# Fitting a helical minibinder to a putative phage tail assembly chaperone

The starting design was an 81-residue minibinder that laid its first and fourth helices against a putative phage tail assembly chaperone from an uncultured Desulfobacter species. The target sequence may represent a single domain of that protein.

Target sequence: MSEKTDVTLTINGTTLKFSVGSEDQERLIDELKTDSKVAPMHNFLTRTVDQESKEGLKPFLKMPAAVMQIGEKVVESSTPAIKITVGE

Starting binder sequence: DAEIARQAAFSRAVLERAKRRQPKLVAHPRLRGKLDRSLGQLSEIEEALRAGDEGRRGEAIRDLAYIRDFIIEMFRFLIYN

Structure prediction before any mutation:
Amino acid sequence: MSEKTDVTLTINGTTLKFSVGSEDQERLIDELKTDSKVAPMHNFLTRTVDQESKEGLKPFLKMPAAVMQIGEKVVESSTPAIKITVGE
Amino acid sequence: DAEIARQAAFSRAVLERAKRRQPKLVAHPRLRGKLDRSLGQLSEIEEALRAGDEGRRGEAIRDLAYIRDFIIEMFRFLIYN
């Protein structure tokens, strides 16, 4: 099942939206290596960012620390929560 | 139950991929133990769903929360190690 989770982050007043499925996290797992972290996270962010947020993401993509911080937050927020609402 | 099934499928895909693709995770005694426990809990959740066992729904929800916390811990390990 290739369902995606919508993630919305606000970073320094900028709102960025992402759409993330398990296949996106799996690709990140494939690419992460001991000596290669920033490039896989950069790829993860560019692959998952919604079209309307692409321009807002660009300045952060130039900053390795921001790439790592944003990527970590997107992973956390896209990992499904356990809440089950009444009527499901 | 559809949301439980969706979360279980997401978690299994990610954890199985990490087990196959990340040797440092598999070699880490504590994280390997949590990984194997999480996969075992997923198997129990999947069996309960197939059997229609609503009595185990509360346990499944608690176990999914634990599994989610582990997935986040696992990614932090992979990101920083």
């Amino acid at each position: 099942m290739s369902e995606k989770t919508d993630v919305t982050l606000t970073i320094n007043g900028t709102t960025l939206k992402f759409s993330v499925g398990s296949e996106d996290q799996e690709r990140l797992i494939d690419e992460l290596k001991t000596d290669s972290k920033v490039a896989p996270m950069h790829n993860f962010l560019t692959r998952t960012v919604d079209q309307e947020s692409k321009e807002g993401l660009k300045p952060f993509l130039k900053m390795p620390a921001a790439v790592m911080q944003i990527g970590e937050k997107v992973v956390e927020s896209s990992t499904p929560a356990i809440k089950i609402t009444v009527g499901e | 139950d559809a949301e439980i099934a969706r979360q279980a499928a997401f978690s299994r895909a990610v954890l199985e991929r990490a087990k196959r693709r990340q040797p440092k995770l598999v070699a880490h005694p504590r994280l390997r133990g949590k990984l194997d426990r999480s996969l075992g809990q997923l198997s129990e959740i999947e069996e309960a769903l197939r059997a229609g066992d609503e009595g185990r729904r509360g346990e499944a929800i608690r176990d999914l929360a634990y599994i989610r916390d582990f997935i986040i811990e696992m990614f932090r390990f992979l990101i920083y190690n």

Binder helix 1 ran along the target helix bearing Gln25, Glu26, Ile29 and Asp30. Binder helix 4 set Phe75 among the target's Leu28, Ile29 and Val75, and Arg76 beside its acidic Glu72 and Glu76. Both helices also met the target loop from Thr79 to Ile82.

All structures and outcomes here were computed, with none measured experimentally. Each step introduced one or two mutations into the working design, the best binder so far, and they were kept only if the variant ranked higher.

## The loops flanking the site

Step 1 put tryptophan in place of Gln22, in the loop after binder helix 1, and the variant ranked lower. Glutamine had hydrogen-bonded to the target backbone at Ile29 and Leu32. Tryptophan lay against target Leu32 and Lys33 but kept only the Ile29 bond, and binder Lys24 lost its bond to target Thr34. The added packing apparently did not repay these polar losses.

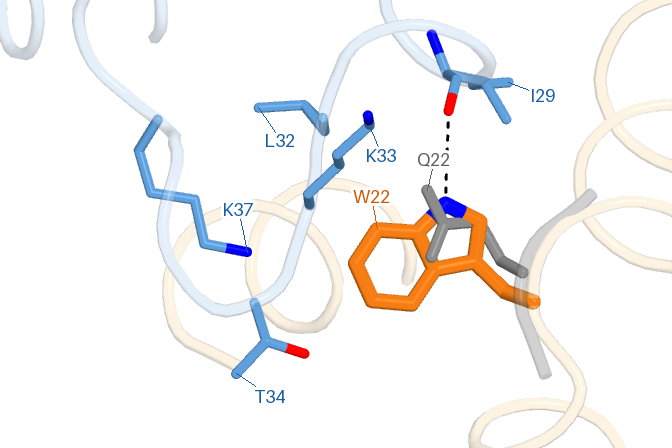
Tryptophan in place of Gln22 near target Ile29, Leu32, Lys33 and Thr34, with the old side chain gray, the new one orange and target residues blue. Throughout, dashed lines are the polar contacts of just the one model drawn; the text goes by what most predictions agree on, which may be fewer bonds.

In step 2, serine in place of Arg68 on helix 4 left the ranking about the same. Arginine had reached the target backbone at Glu76, Thr79 and Pro80, whereas the short serine bonded only to Pro80. Arginine stayed, although its network seemed to contribute less than its extent suggested.

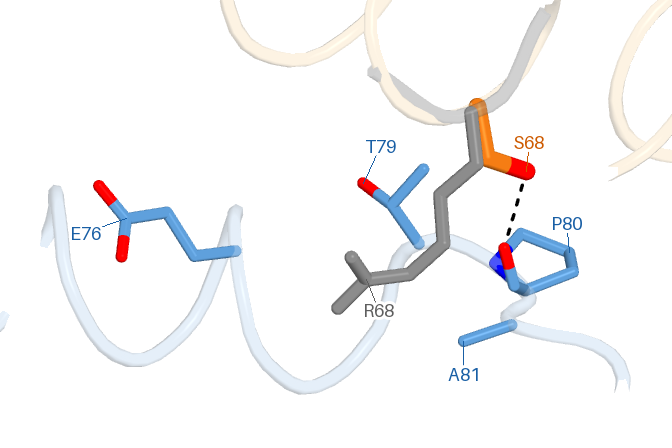
Serine in place of Arg68, beside target Glu76, Thr79, Pro80 and Ala81.

Valine in place of Ile61, also on helix 4, made little difference to predicted affinity in step 3. One carbon smaller, valine still met target Ile82 but no longer reached Ile84, suggesting that this outer contact was dispensable.

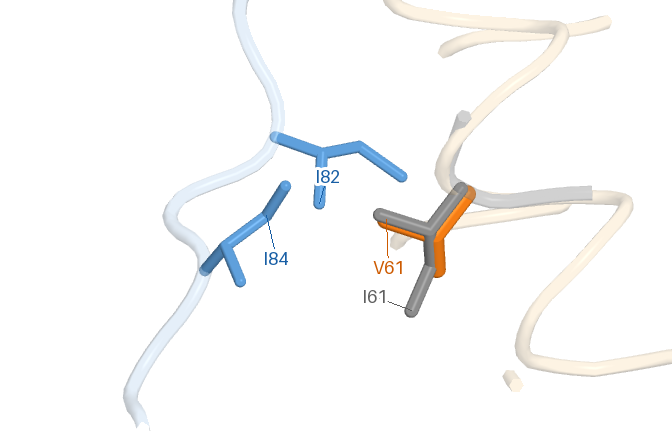
Valine in place of Ile61, with target Ile82 and Ile84.

## Helix 1 and the target's acidic helix

Step 4 combined leucine in place of Val14 with histidine in place of Arg17, and the modelled interface deteriorated. Leucine rested on target Gln25, Glu26 and Ile29, which valine had only grazed. Histidine hydrogen-bonded to target Asp30 and the Glu26 backbone, but arginine's salt bridge to Asp30 was gone. Losing that charge may have outweighed the new packing, though the mutations were not tested apart.

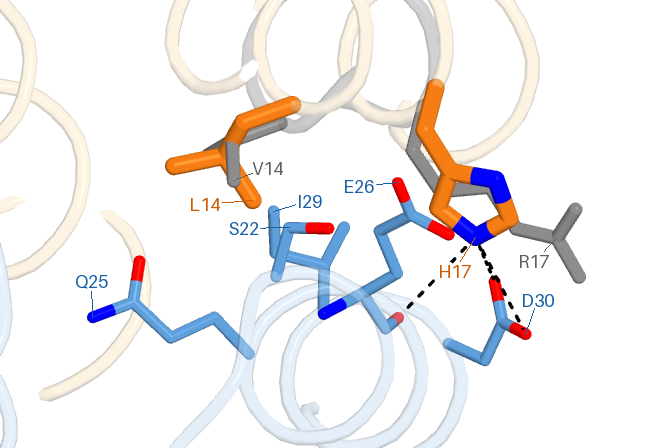
Leucine in place of Val14 and histidine in place of Arg17, facing target Gln25, Glu26, Ile29 and Asp30.

Glutamate in place of Ala18, in step 5, was expected to reduce affinity greatly. Alanine's methyl group had sat directly against target Ile29. Glutamate could not be placed reliably, so its contacts were unknown, but a longer, charged side chain plausibly suited this close hydrophobic spot poorly.

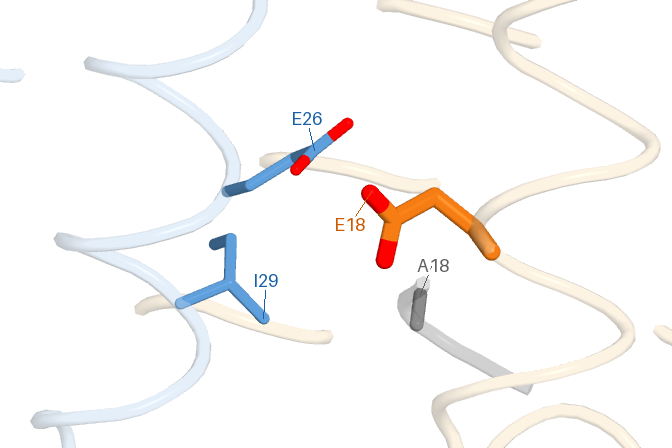
Glutamate in place of Ala18, near target Glu26 and Ile29.

With proline in place of Arg17 and, on helix 4, lysine in place of Arg76, step 6 ranked far lower. Proline touched target Glu26 but could not pair with Asp30, and lysine failed to maintain the salt bridges to target Glu72 and Glu76. Lost charge pairing on either helix could have been responsible, as could proline's tendency to disrupt helices.

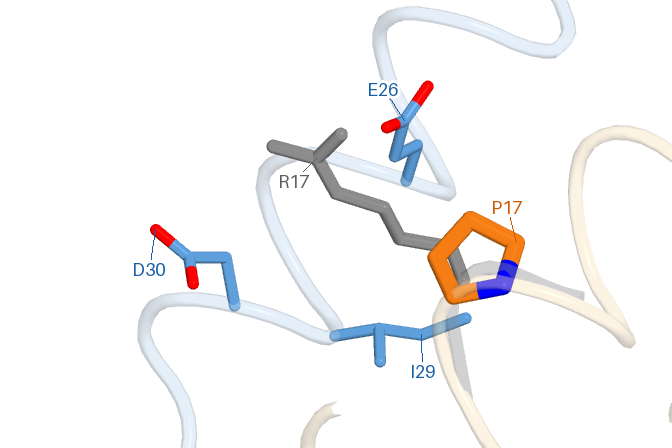
Proline in place of Arg17, opposite target Glu26, Ile29 and Asp30.

Step 7 introduced histidine in place of Phe10 and glutamate in place of the terminal Asn81, and the modelled interface improved. Phenylalanine had spread over target Gly21, Ser22, Gln25, Thr79 and Pro80. Histidine retained Ser22 and Pro80 and hydrogen-bonded to Gln25, a plausible match for this partly polar patch. Binder residue 81 only brushed target Thr34 and Lys37 in either form, although its new charge might have helped. Both mutations entered the working design.

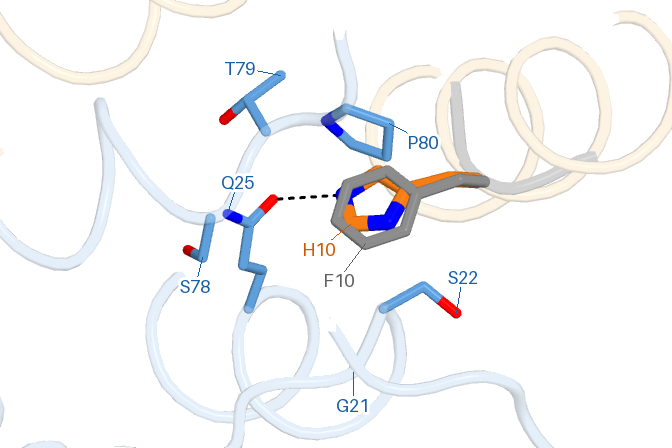
Histidine in place of Phe10, among target Gly21, Ser22, Gln25, Thr79 and Pro80.

## The hydrophobic centre and its rim

In step 8, methionine in place of Ile61 and lysine in place of Phe75 were expected to reduce affinity sharply. Methionine preserved the contacts with target Ile82 and Ile84. Lysine hydrogen-bonded to target Gln25 and Thr79 but gave up the ring's contact with Ile29, while binder His10 lost its own bond to Gln25. Placing a charge in the hydrophobic centre seemed the likelier cause.

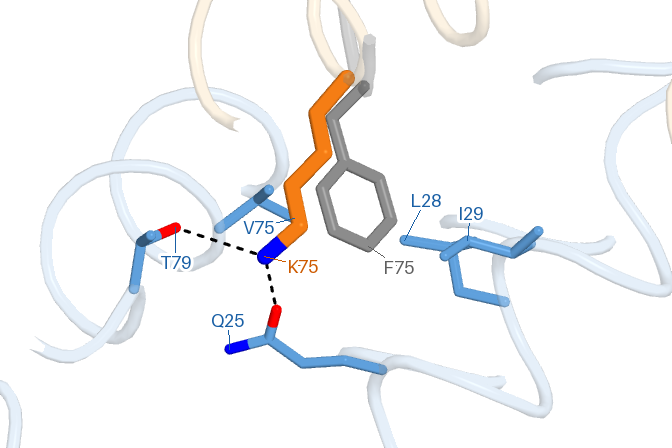
Lysine in place of Phe75, surrounded by target Gln25, Leu28, Ile29, Val75 and Thr79.

Step 9 paired tyrosine in place of Arg17 with methionine in place of Phe75, and ranked far lower. Tyrosine lay along the target helix without the salt bridges that arginine by then made to Glu26 and Asp30. Methionine reached target Ile29 and Val75 but not Gln25. The missing charge, the missing central ring or both could have mattered.

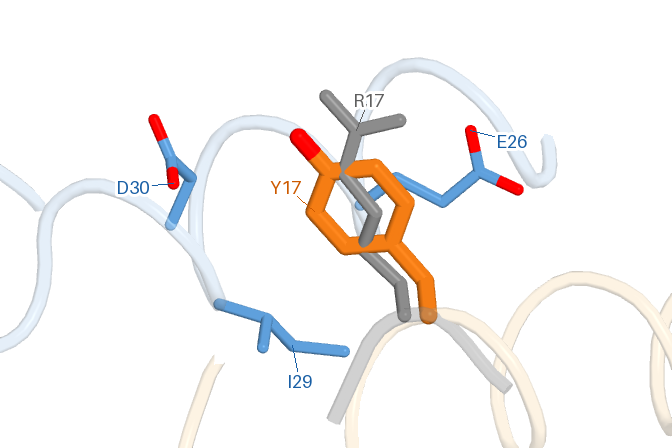
Tyrosine in place of Arg17, alongside target Glu26, Ile29 and Asp30.

Leucine in place of Ala13 on helix 1 and alanine in place of Leu78 on helix 4 left the ranking essentially unchanged in step 10. The new leucine only skimmed target Glu26, where Ala13 had rested. Binder residue 78 kept its hydrogen bond to target Lys37, probably because that bond used the binder's backbone. Neither mutation was retained.

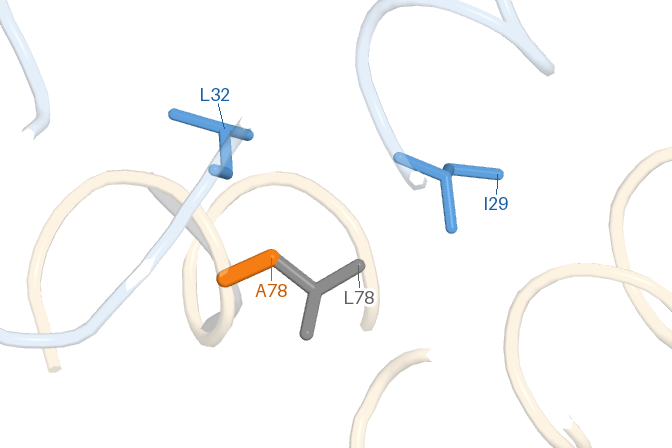
Alanine in place of Leu78, near target Ile29 and Leu32.

Step 11 brought valine in place of Ile72 and lysine in place of Glu81, and predicted affinity held steady. Valine met target Glu76 as isoleucine had, and the binder's terminal residue remained at the fringe of target Thr34 and Lys37. Tolerance of this charge reversal hinted that the terminus mattered little.

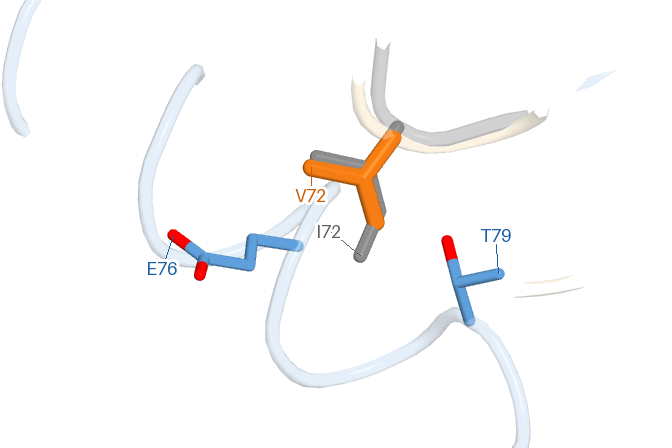
Valine in place of Ile72, beside target Glu76 and Thr79.

## Around the target's Pro80 loop

Step 12 put tyrosine in place of His10 and lysine in place of Arg68, and the modelled interface deteriorated markedly. Tyrosine kept the hydrogen bond to target Gln25 and added one to the Ser78 backbone, but binder Val14 lost contact with target Gln25 and Ile29. Lysine made none of arginine's bonds to the target backbone. Since serine had been tolerated at binder position 68, the larger ring may have unsettled helix 1, but the paired mutations left this uncertain.

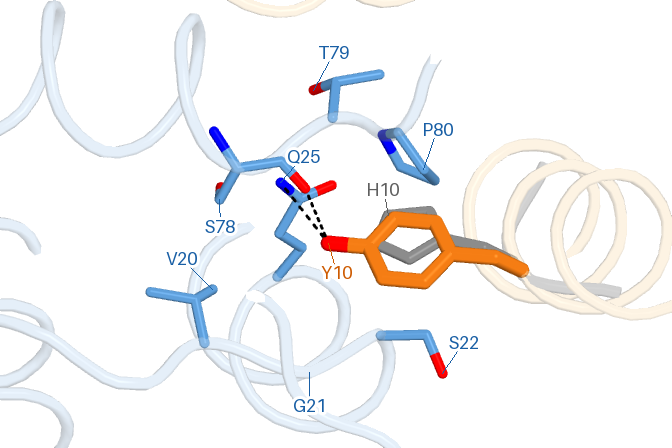
Tyrosine in place of His10, with target Gly21, Ser22, Gln25, Ser78 and Pro80.

Valine in place of Gln7 on helix 1, in step 13, was expected to enhance affinity. Glutamine had lain against target Pro80, Ala81 and Ile82 and hydrogen-bonded to the backbone there. Valine kept the packing without the bonds. A compact hydrophobic group probably suited these nonpolar residues better than an amide, which must shed water to bind. Val7 joined the working design.

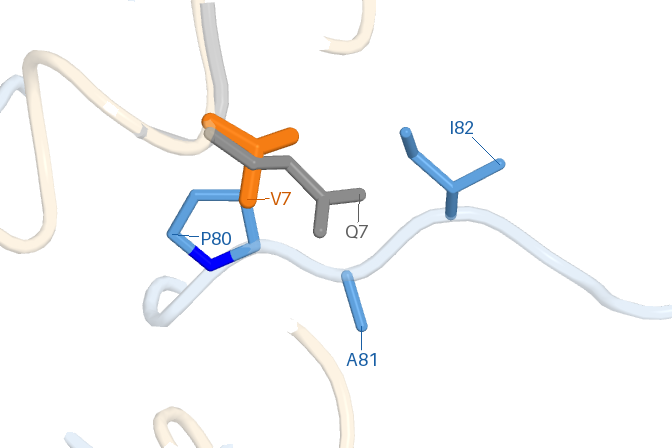
Valine in place of Gln7, against target Pro80, Ala81 and Ile82.

## The C-terminal turns of helix 4

For step 14, phenylalanine in place of Arg21 on helix 1 accompanied proline in place of Phe75, and the variant ranked far lower. The salt bridge from binder position 21 to target Asp30 vanished. Proline scarcely reached the hydrophobic patch that Phe75 had covered, and binder Leu78 lost its backbone bond to target Lys37. Both helices thus gave up contacts, and proline may also have distorted helix 4.

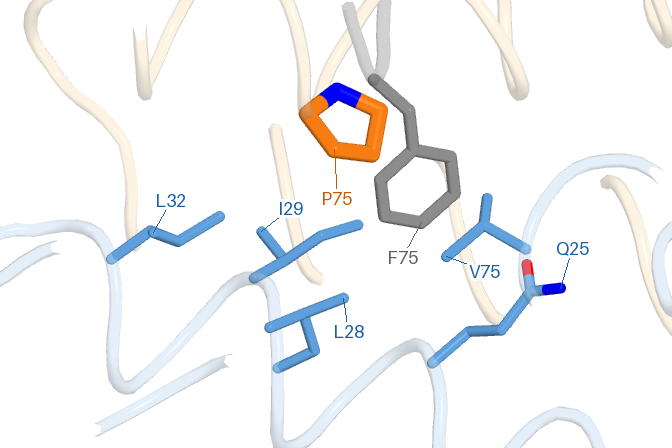
Proline in place of Phe75, facing target Gln25, Leu28, Ile29, Leu32 and Val75.

Leucine in place of Lys19 on helix 1 and methionine in place of Ile79 produced no clear change in rank in step 15. Binder position 19 had no lasting target contact in either form. Methionine extended isoleucine's packing from target Met41 to Glu72 and Val75, and binder Tyr80 reached target Met68, but binder Lys24 lost its bond to target Thr34. The pair was not kept.

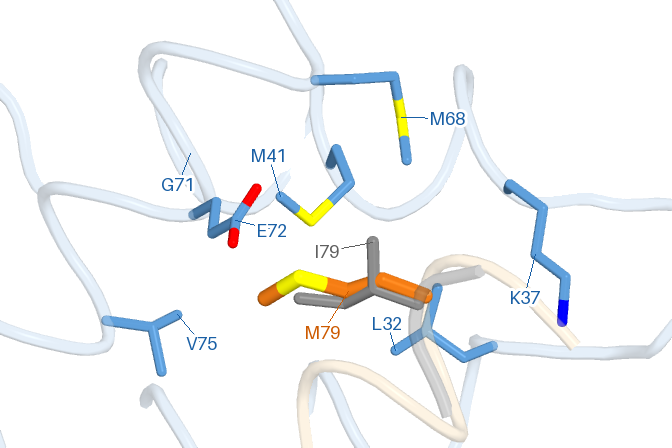
Methionine in place of Ile79, near target Met41, Met68, Glu72 and Val75.

Step 16 combined serine in place of Asp1 with methionine in place of Ile79, and ranked higher. The flexible methionine again spanned target Met41, Glu72 and Val75, and binder Tyr80 again met target Met68, while this time the bond from binder Lys24 survived. Neither residue at the binder's N-terminus steadily touched the target, so the contacts did not fully explain the difference from step 15. Both mutations were carried forward.

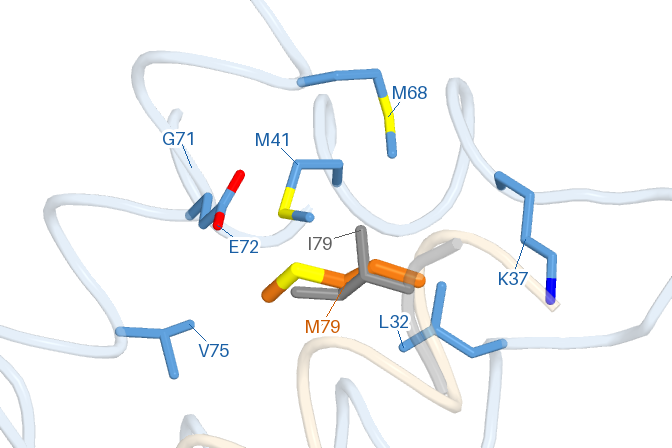
Methionine in place of Ile79, among target Leu32, Lys37, Met41, Glu72 and Val75.

## From target Ile82 to the central patch

In step 17, valine in place of Ile4 near the start of helix 1 left predicted affinity much as it was. The shorter side chain largely withdrew from target Ile82, while binder Glu3 gained a hydrogen bond to the backbone of target Lys83. These peripheral changes may have been minor or may have cancelled, and isoleucine remained.

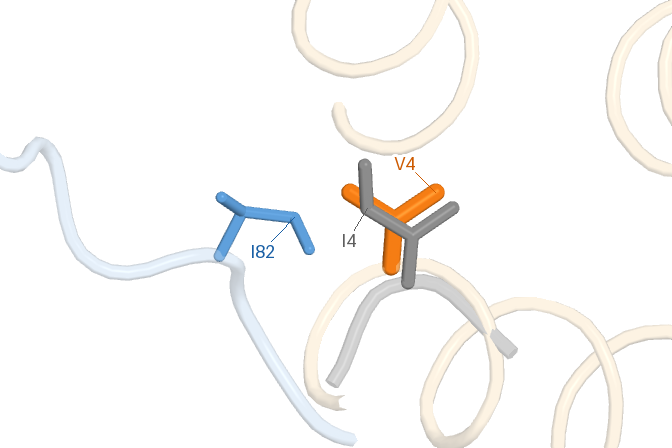
Valine in place of Ile4, next to target Ile82.

Tyrosine in place of Ile61 and aspartate in place of Glu81, in step 18, ranked about level with the working design. Tyrosine leaned on target Ile82 as isoleucine had, and aspartate, like glutamate, hardly engaged target Thr34 and Lys37. This edge of the site seemed to have room for a ring without rewarding it.

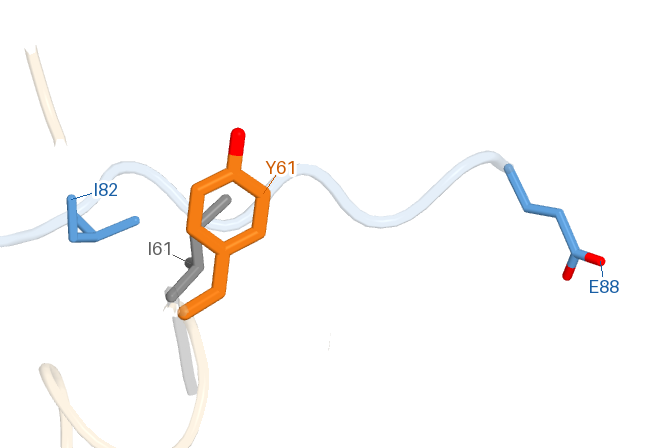
Tyrosine in place of Ile61, with target Ile82 and Glu88.

Step 19 introduced tryptophan in place of Phe75 and tyrosine in place of Leu78, and the modelled interface deteriorated severely. Tryptophan kept phenylalanine's partners and added target Leu32, while tyrosine gained target Ile29. Elsewhere, binder Arg17 lost its salt bridge to target Glu26, and binder Val7 and Tyr80 parted from target Ala81 and Met68, respectively. The two larger side chains may have crowded the centre and shifted the binder.

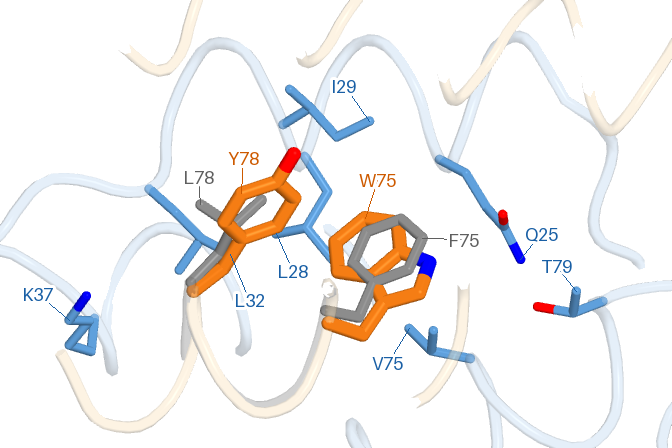
Tryptophan in place of Phe75 and tyrosine in place of Leu78, near target Leu28, Ile29, Leu32, Lys37 and Val75.

## The interface as a whole

The best design was the one from step 16, carrying Ser1, Val7, His10, Met79 and Glu81. It ranked far higher than the starting design, and its interface was predicted with confidence.

Final binder sequence: SAEIARVAAHSRAVLERAKRRQPKLVAHPRLRGKLDRSLGQLSEIEEALRAGDEGRRGEAIRDLAYIRDFIIEMFRFLMYE

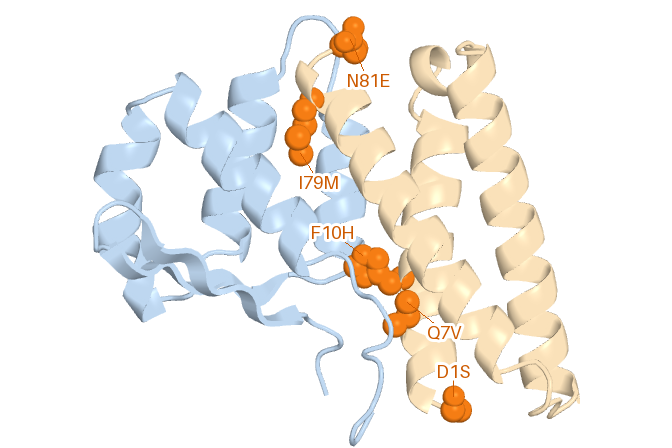
The whole final complex, with the target pale blue, the binder pale orange and the side chains that differ from the start shown as orange spheres.

The predictions favored a closely fitted hydrophobic centre, with binder Phe75 over target Leu28, Ile29 and Val75, and the small binder Ala18 against Ile29. They also favored compact, nonpolar valine at binder position 7, beside the target's Pro80 loop. Histidine at position 10, bonded to target Gln25, and methionine at position 79, reaching from target Met41 to Val75, belonged to improved designs, although neither was tested alone.

Around this centre, the favored binders kept Arg17 and Arg21 opposite target Glu26 and Asp30, Arg76 opposite target Glu72 and Glu76, and Gln22 bonded to the target backbone. Binder positions 4, 61, 72 and 81 appeared more permissive.

The predictions argued against glutamate at binder position 18 and tryptophan at 22. On the less direct evidence of paired mutations, they also disfavored proline within the contacting helices, tyrosine at 10, loss of the salt-bridging arginines and every replacement tried for Phe75. Overall, they favored side chains matched in size and polarity to the local target surface over those that simply touched more of it.